Substitutions in a nanobody against a Marinifilum antitoxin family protein

The target was an MbcA/ParS/Xre antitoxin family protein from an unclassified Marinifilum.

Target sequence: MKQDENKTIDDPTPEDLLVKGVELFGSKVKFDHWMNCPNSFLGEIKPYYLMFESGGIKKIYDELIRLEYGVFR

Starting nanobody, numbered sequentially along the chain: QVQLQESGGGLVQAGGSLRLSCAASGRTDSIKVMGWFRQAPGKEREFVAAINWSGGDTYDADSVKGRFAISRDNAKNTVYLQMNSLKPEDTAVYYCAALPWLSDSDPDSNAFYWGQGTQVTVSS

All structures and binding effects described here were computed, not measured.

The first mutant, Asn110Met, probably bound less strongly than the starting nanobody, according to the prediction. Asn110 in CDR3 had no stable partner, whereas methionine reached target Pro14, Leu18, Phe31 and Met51. However, binder Leu102 lost target Leu17, and binder Ala111 lost target Pro14, which may have outweighed the gain. The starting design remained the parent sequence.

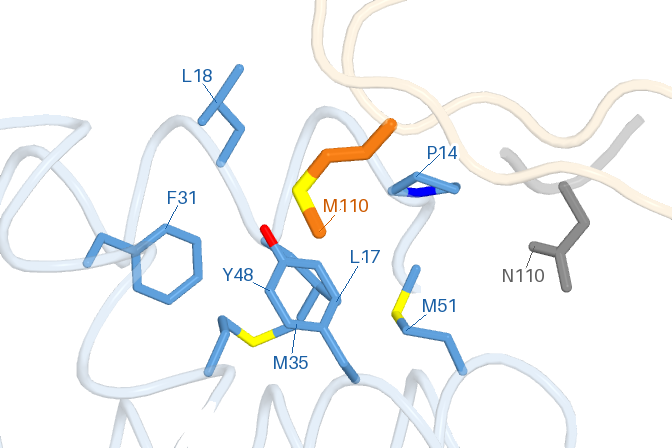
Asn110Met near target Pro14, Leu18, Phe31 and Met51, with the old binder overlaid on the new pose, the old side chain gray, the new one orange and target residues blue. Dashes in these pictures mark polar contacts in a single prediction; some don't hold up in repeat predictions, and the text doesn't count them.

The mutant combining Gly55Glu, Trp101Leu and Asp106Pro seemed, as modelled, to bind more strongly than the parent sequence. Glu55 in CDR2 formed a salt bridge with target Lys46, where glycine had made no lasting contact. In CDR3, Leu101 rested against target Asp32 as tryptophan had, and position 106 stayed unengaged. The salt bridge was a plausible contributor, but no substitution was tested alone. All three were carried forward.

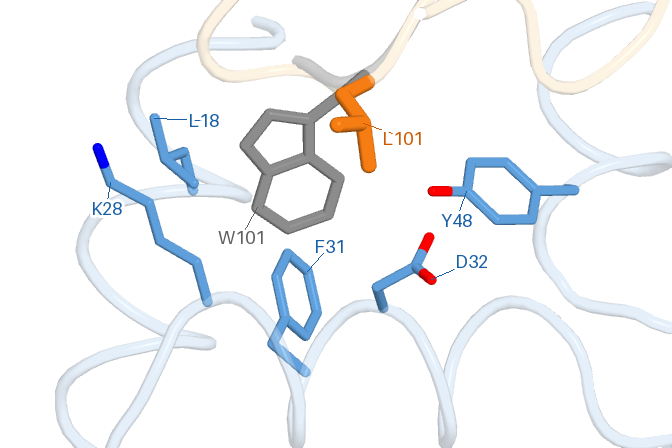
Trp101Leu beside target Phe31, Asp32 and Tyr48.

Introduced into this new parent sequence, Leu102Asp greatly impaired predicted binding. The CDR3 leucine had lain against target Leu17, Leu18 and Phe31, while aspartate only grazed Leu18 and Lys28. Binder Leu101 picked up target Leu18 and Phe31, but binder Tyr59 and Leu99 lost some packing. A carboxylate was presumably ill suited to this hydrophobic patch.

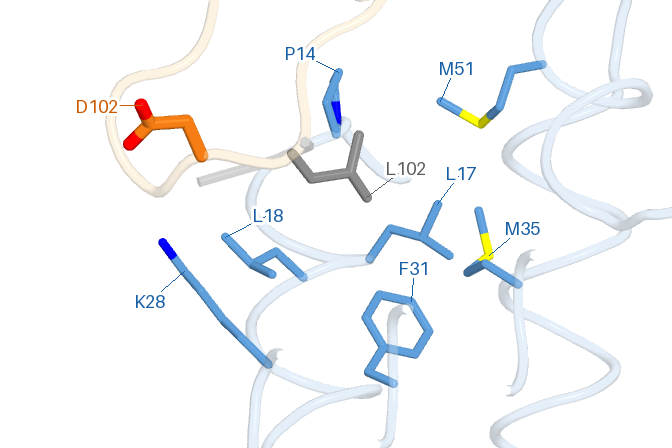
Leu102Asp with target Leu17, Leu18, Lys28 and Phe31.

Against the parent sequence, Ser103Leu was predicted to give a poorer binder. Serine in CDR3 had touched target Lys28, and leucine kept that contact while adding target Leu18. The contacts did not explain the decline.

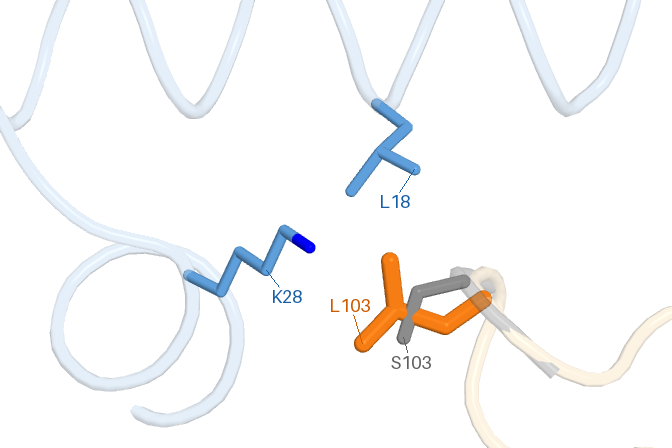
Ser103Leu beside target Leu18 and Lys28.

With Asn52Asp, Leu102Ser and Pro107Asp, the modelled nanobody held the target far less firmly, and it could not be placed reliably. In the parent sequence, CDR2 Asn52 made a hydrogen bond to target Asn36 and a backbone hydrogen bond with target Tyr49, Leu102 covered the hydrophobic patch, and Pro107 in CDR3 had no stable partner. Disturbing either the bonds or the patch could have been responsible.

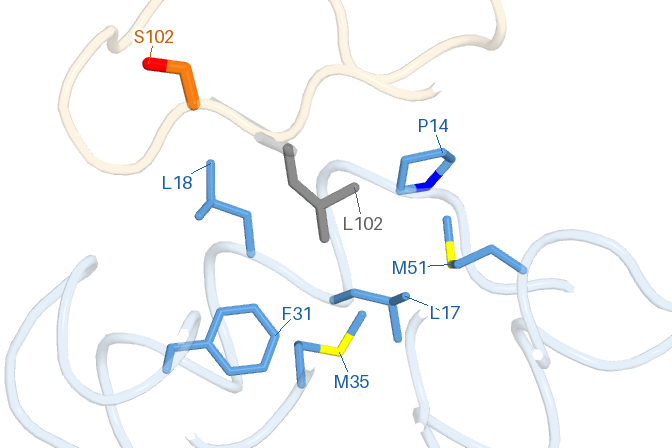
Leu102Ser, overlaid on the earlier pose, near target Leu17, Leu18 and Phe31.

The Leu102Phe mutant was expected to bind less strongly than the parent sequence. Phenylalanine retained target Leu18 and Phe31 but exchanged Leu17 for Met35 and Tyr48. Hydrophobicity alone was apparently not enough, and the rigid ring may have fitted less well than leucine.

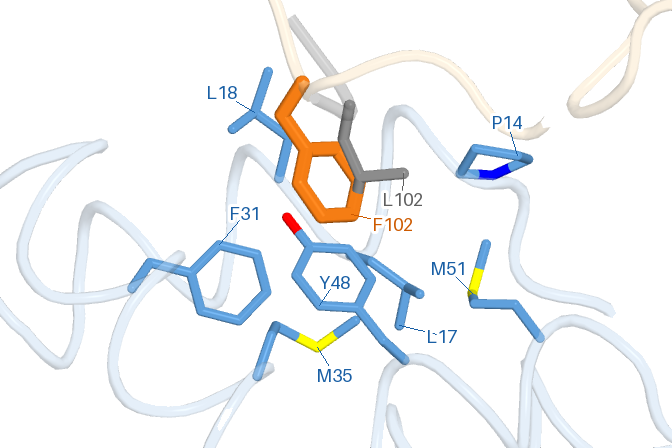
Leu102Phe among target Leu17, Leu18, Phe31, Met35 and Tyr48.

The mutant carrying Met34Val, Leu102Asp and Ala111Glu appeared in the computation to bind much less strongly, and no dependable complex emerged. Met34 in CDR1 had only brushed target Phe52, and Ala111 in CDR3 had rested on target Pro14. Two acidic groups thus replaced side chains with nonpolar partners. Leu102Asp had been damaging alone, but the effects of the other two were unresolved.

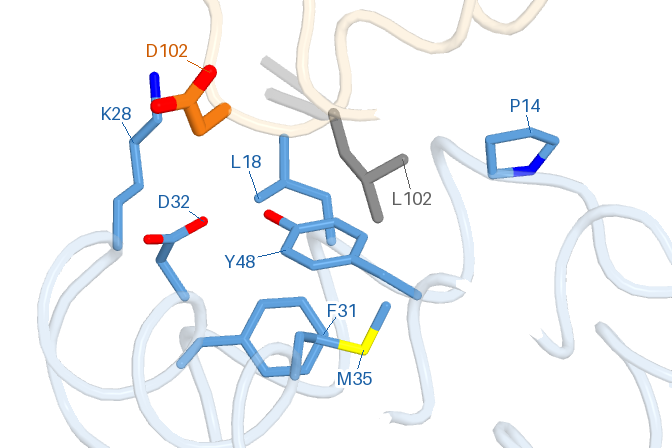
Leu102Asp near target Leu18, Lys28, Phe31 and Asp32.

Introduced together, Lys32Tyr, Gly35Leu and Leu102Phe severely impaired predicted binding. In CDR1, Tyr32 kept target Tyr48 but traded the salt bridge with target Asp32 for a hydrogen bond to Asn36, and Leu35 pressed on target Phe52, which glycine had scarcely reached. The nanobody shifted, bringing its Phe47 onto target Glu53 and its Pro106 onto target Pro14 and Leu18. Binder Phe102 was left without a stable partner, and binder Val33 lost target Tyr48, Tyr49 and Phe52. The added bulk may have displaced the original packing.

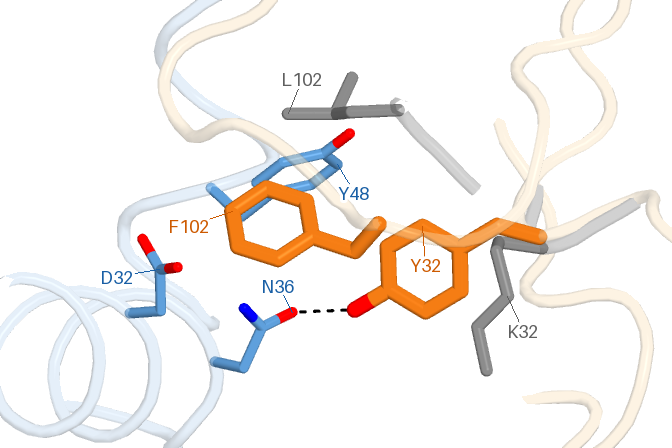
Leu102Phe and Lys32Tyr with target Asp32, Asn36 and Tyr48, the old binder overlaid on the new pose.

Gly35Glu, Tyr59Phe and Leu102Ser were together predicted to give a far poorer binder, whose position on the target was uncertain. Tyr59 in CDR2 had contacted target Ile45, Tyr49 and Glu53, with a hydrogen bond to the last. The mutant removed its hydroxyl, put a charge near target Phe52 and made binder position 102 small and polar, any of which might have mattered.

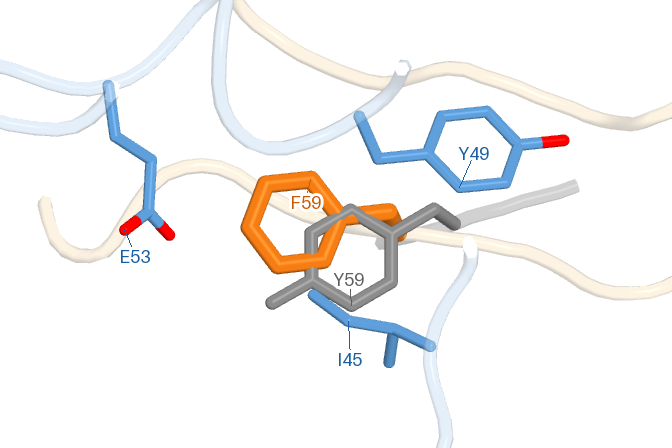
Tyr59Phe beside target Ile45, Tyr49 and Glu53.

With Asp57Val, Leu99Phe and Ser103Leu, the computed hold on the target was much weaker, and no trustworthy arrangement was found. Valine could not reproduce the salt bridge from CDR2 Asp57 to target Lys46, or its side-chain hydrogen bond to target Tyr49. Phenylalanine may also have crowded the site of CDR3 Leu99 against target Tyr48, Met51 and Phe52, and Ser103Leu had already been unfavorable alone.

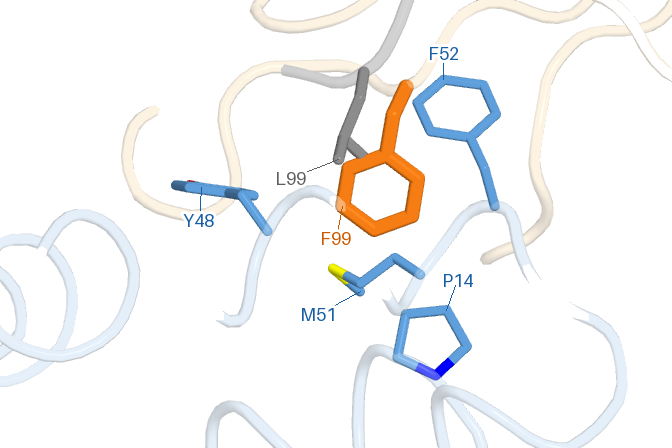
Leu99Phe with target Tyr48, Met51 and Phe52.

The Leu99Ile mutant was predicted to bind far less strongly than the parent sequence. Isoleucine touched the same target residues, Tyr48, Met51 and Phe52, and binder Leu102 even gained target Met51. The contacts therefore offered no explanation, although branching closer to the backbone might have strained the loop.

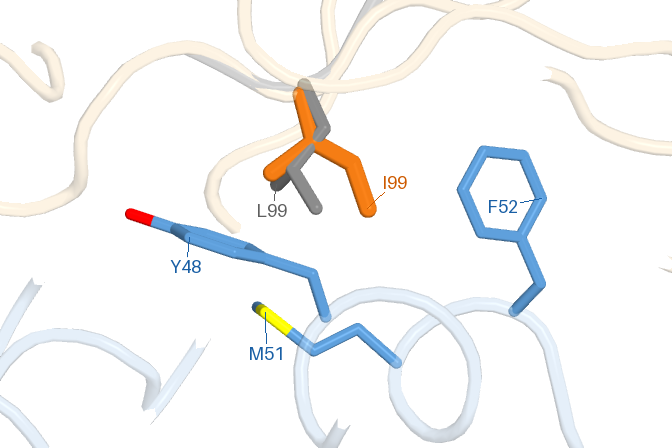
Leu99Ile with target Tyr48, Met51 and Phe52.

The Ser103Asp mutant seemed, as modelled, to bind about as strongly as the parent sequence. Aspartate lay against target Lys28 as serine had and added a salt bridge to it, whose benefit was perhaps offset by the cost of shedding water. The substitution was not retained.

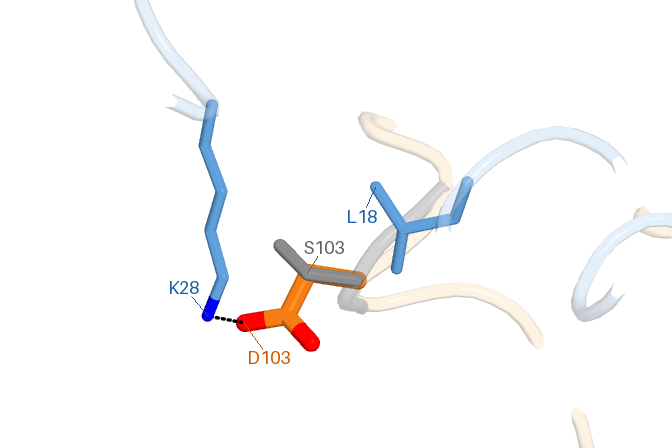
Ser103Asp beside target Leu18 and Lys28.

When introduced into CDR2, Ser54Gln had essentially no effect on predicted binding. Serine had only skimmed target Asn36, and glutamine found no lasting partner, so little appeared to be at stake. The parent sequence was kept.

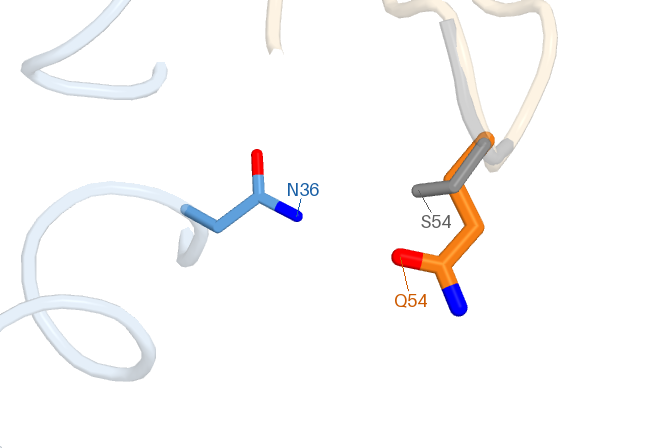
Ser54Gln near target Asn36.

Against the parent sequence, Tyr59Trp was predicted to give a much poorer binder. Tryptophan kept target Tyr49 but lost Ile45 and Glu53, including the hydrogen bond. The larger ring apparently could not replace tyrosine's combination of packing and a well-placed hydroxyl.

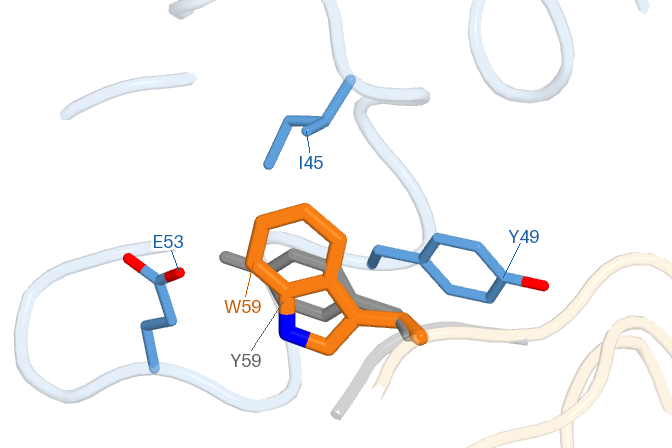
Tyr59Trp beside target Ile45, Tyr49 and Glu53.

With Met34Arg, Gly35Asp and Glu55Tyr, the modelled nanobody held the target far less firmly and had no well-defined placement. Two charges entered CDR1 positions bordering hydrophobic target Phe52, while the glutamate that had paired with target Lys46 was removed. Their separate costs could not be distinguished.

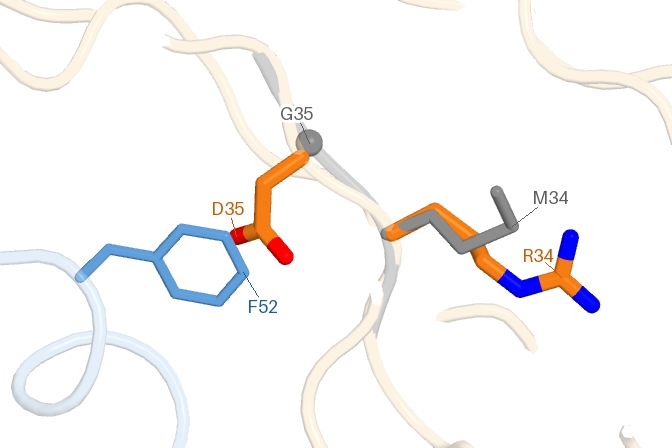
Gly35Asp and Met34Arg, overlaid on the earlier pose, near target Phe52.

The Asn110Met mutant, now made alongside Glu55, Leu101 and Pro106, was expected to bind more strongly than the parent sequence. Asparagine had lightly touched target Pro14 and Ile57, whereas methionine settled among target Leu17, Leu18, Phe31, Met35 and Met51, a nonpolar surface suited to its flexible chain. Binder Leu102 gained target Lys28 and Asp32, and binder Ser103 exchanged packing against Lys28 for a backbone hydrogen bond, although binder Leu99 lost target Tyr48. The contrast with the first mutant suggested that the intervening substitutions let methionine sit differently. This mutant became the parent sequence.

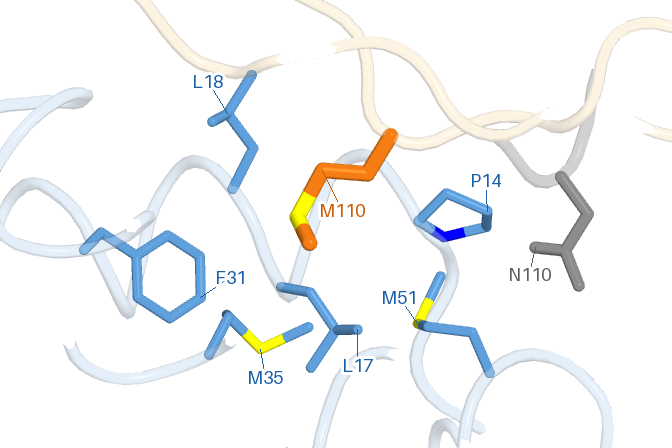
Asn110Met among target Leu17, Leu18, Phe31, Met35 and Met51, the old binder overlaid on the new pose.

The mutant combining Met34Val, Ser103Leu and Asp108Leu appeared in the computation to bind less strongly than that parent. Position 34 still only brushed target Phe52. Leu103 touched target Val29 in place of the hydrogen bond to Lys28, and CDR3 Leu108 gave up aspartate's salt bridge to Lys28 for glancing contact with target Glu15 and Leu18. Losing these polar links was a likely cause, though neither was isolated.

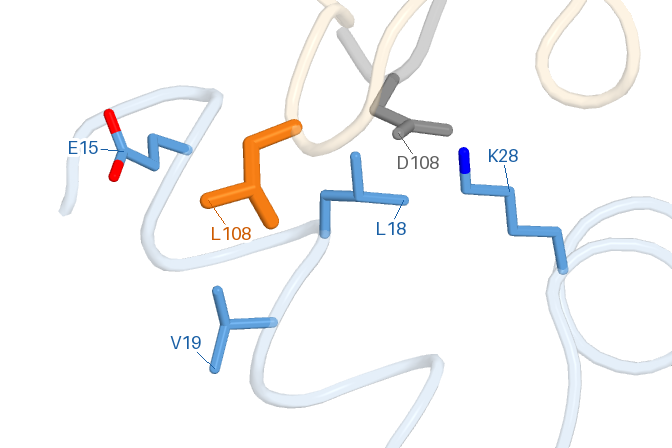
Asp108Leu with target Glu15, Leu18, Val19 and Lys28.

The best design overall carried Gly55Glu, Trp101Leu, Asp106Pro and Asn110Met. It was predicted to bind far better than the starting nanobody, with a confidently modelled interface.

Final sequence: QVQLQESGGGLVQAGGSLRLSCAASGRTDSIKVMGWFRQAPGKEREFVAAINWSEGDTYDADSVKGRFAISRDNAKNTVYLQMNSLKPEDTAVYYCAALPLLSDSPPDSMAFYWGQGTQVTVSS

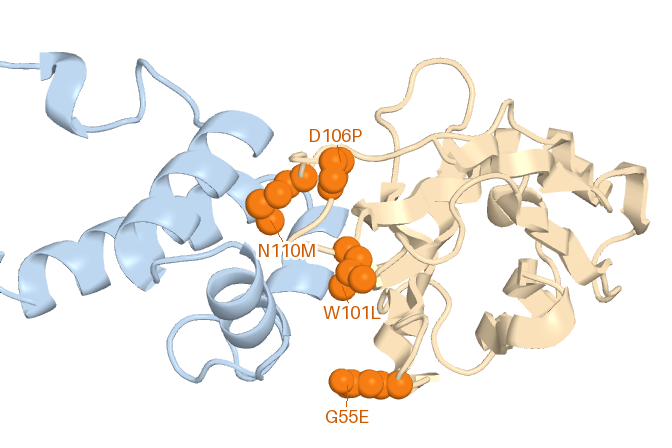
The final complex, with the target pale blue, the binder pale orange and side chains that differ from the start as orange spheres.

The predictions favored a binder that covered two adjoining hydrophobic surfaces. Target Tyr48, Tyr49, Met51 and Phe52 were met by binder Val33, Ala50, Leu99 and Phe112, together with framework Phe37 and Phe47. The patch around target Leu18 and Phe31 was best served by leucine at binder position 102 and, once the other three substitutions were present, methionine at 110. Around these surfaces, the favored design paired binder Lys32 with target Asp32, binder Asn52 with target Asn36, binder Glu55 and Asp57 with target Lys46, and binder Tyr59 with target Glu53. Target Lys28 received a salt bridge from binder Asp108 and backbone hydrogen bonds from Ser103 and Ser105.

The predictions disfavored aspartate or phenylalanine at binder position 102, isoleucine at 99, tryptophan at 59 and leucine at 103. Charged or bulky replacements for Gly35 also fared poorly, though only combinations were tested. Overall, they favored closely fitting nonpolar side chains bordered by complementary polar groups, and additional contacts alone were no assurance of improvement.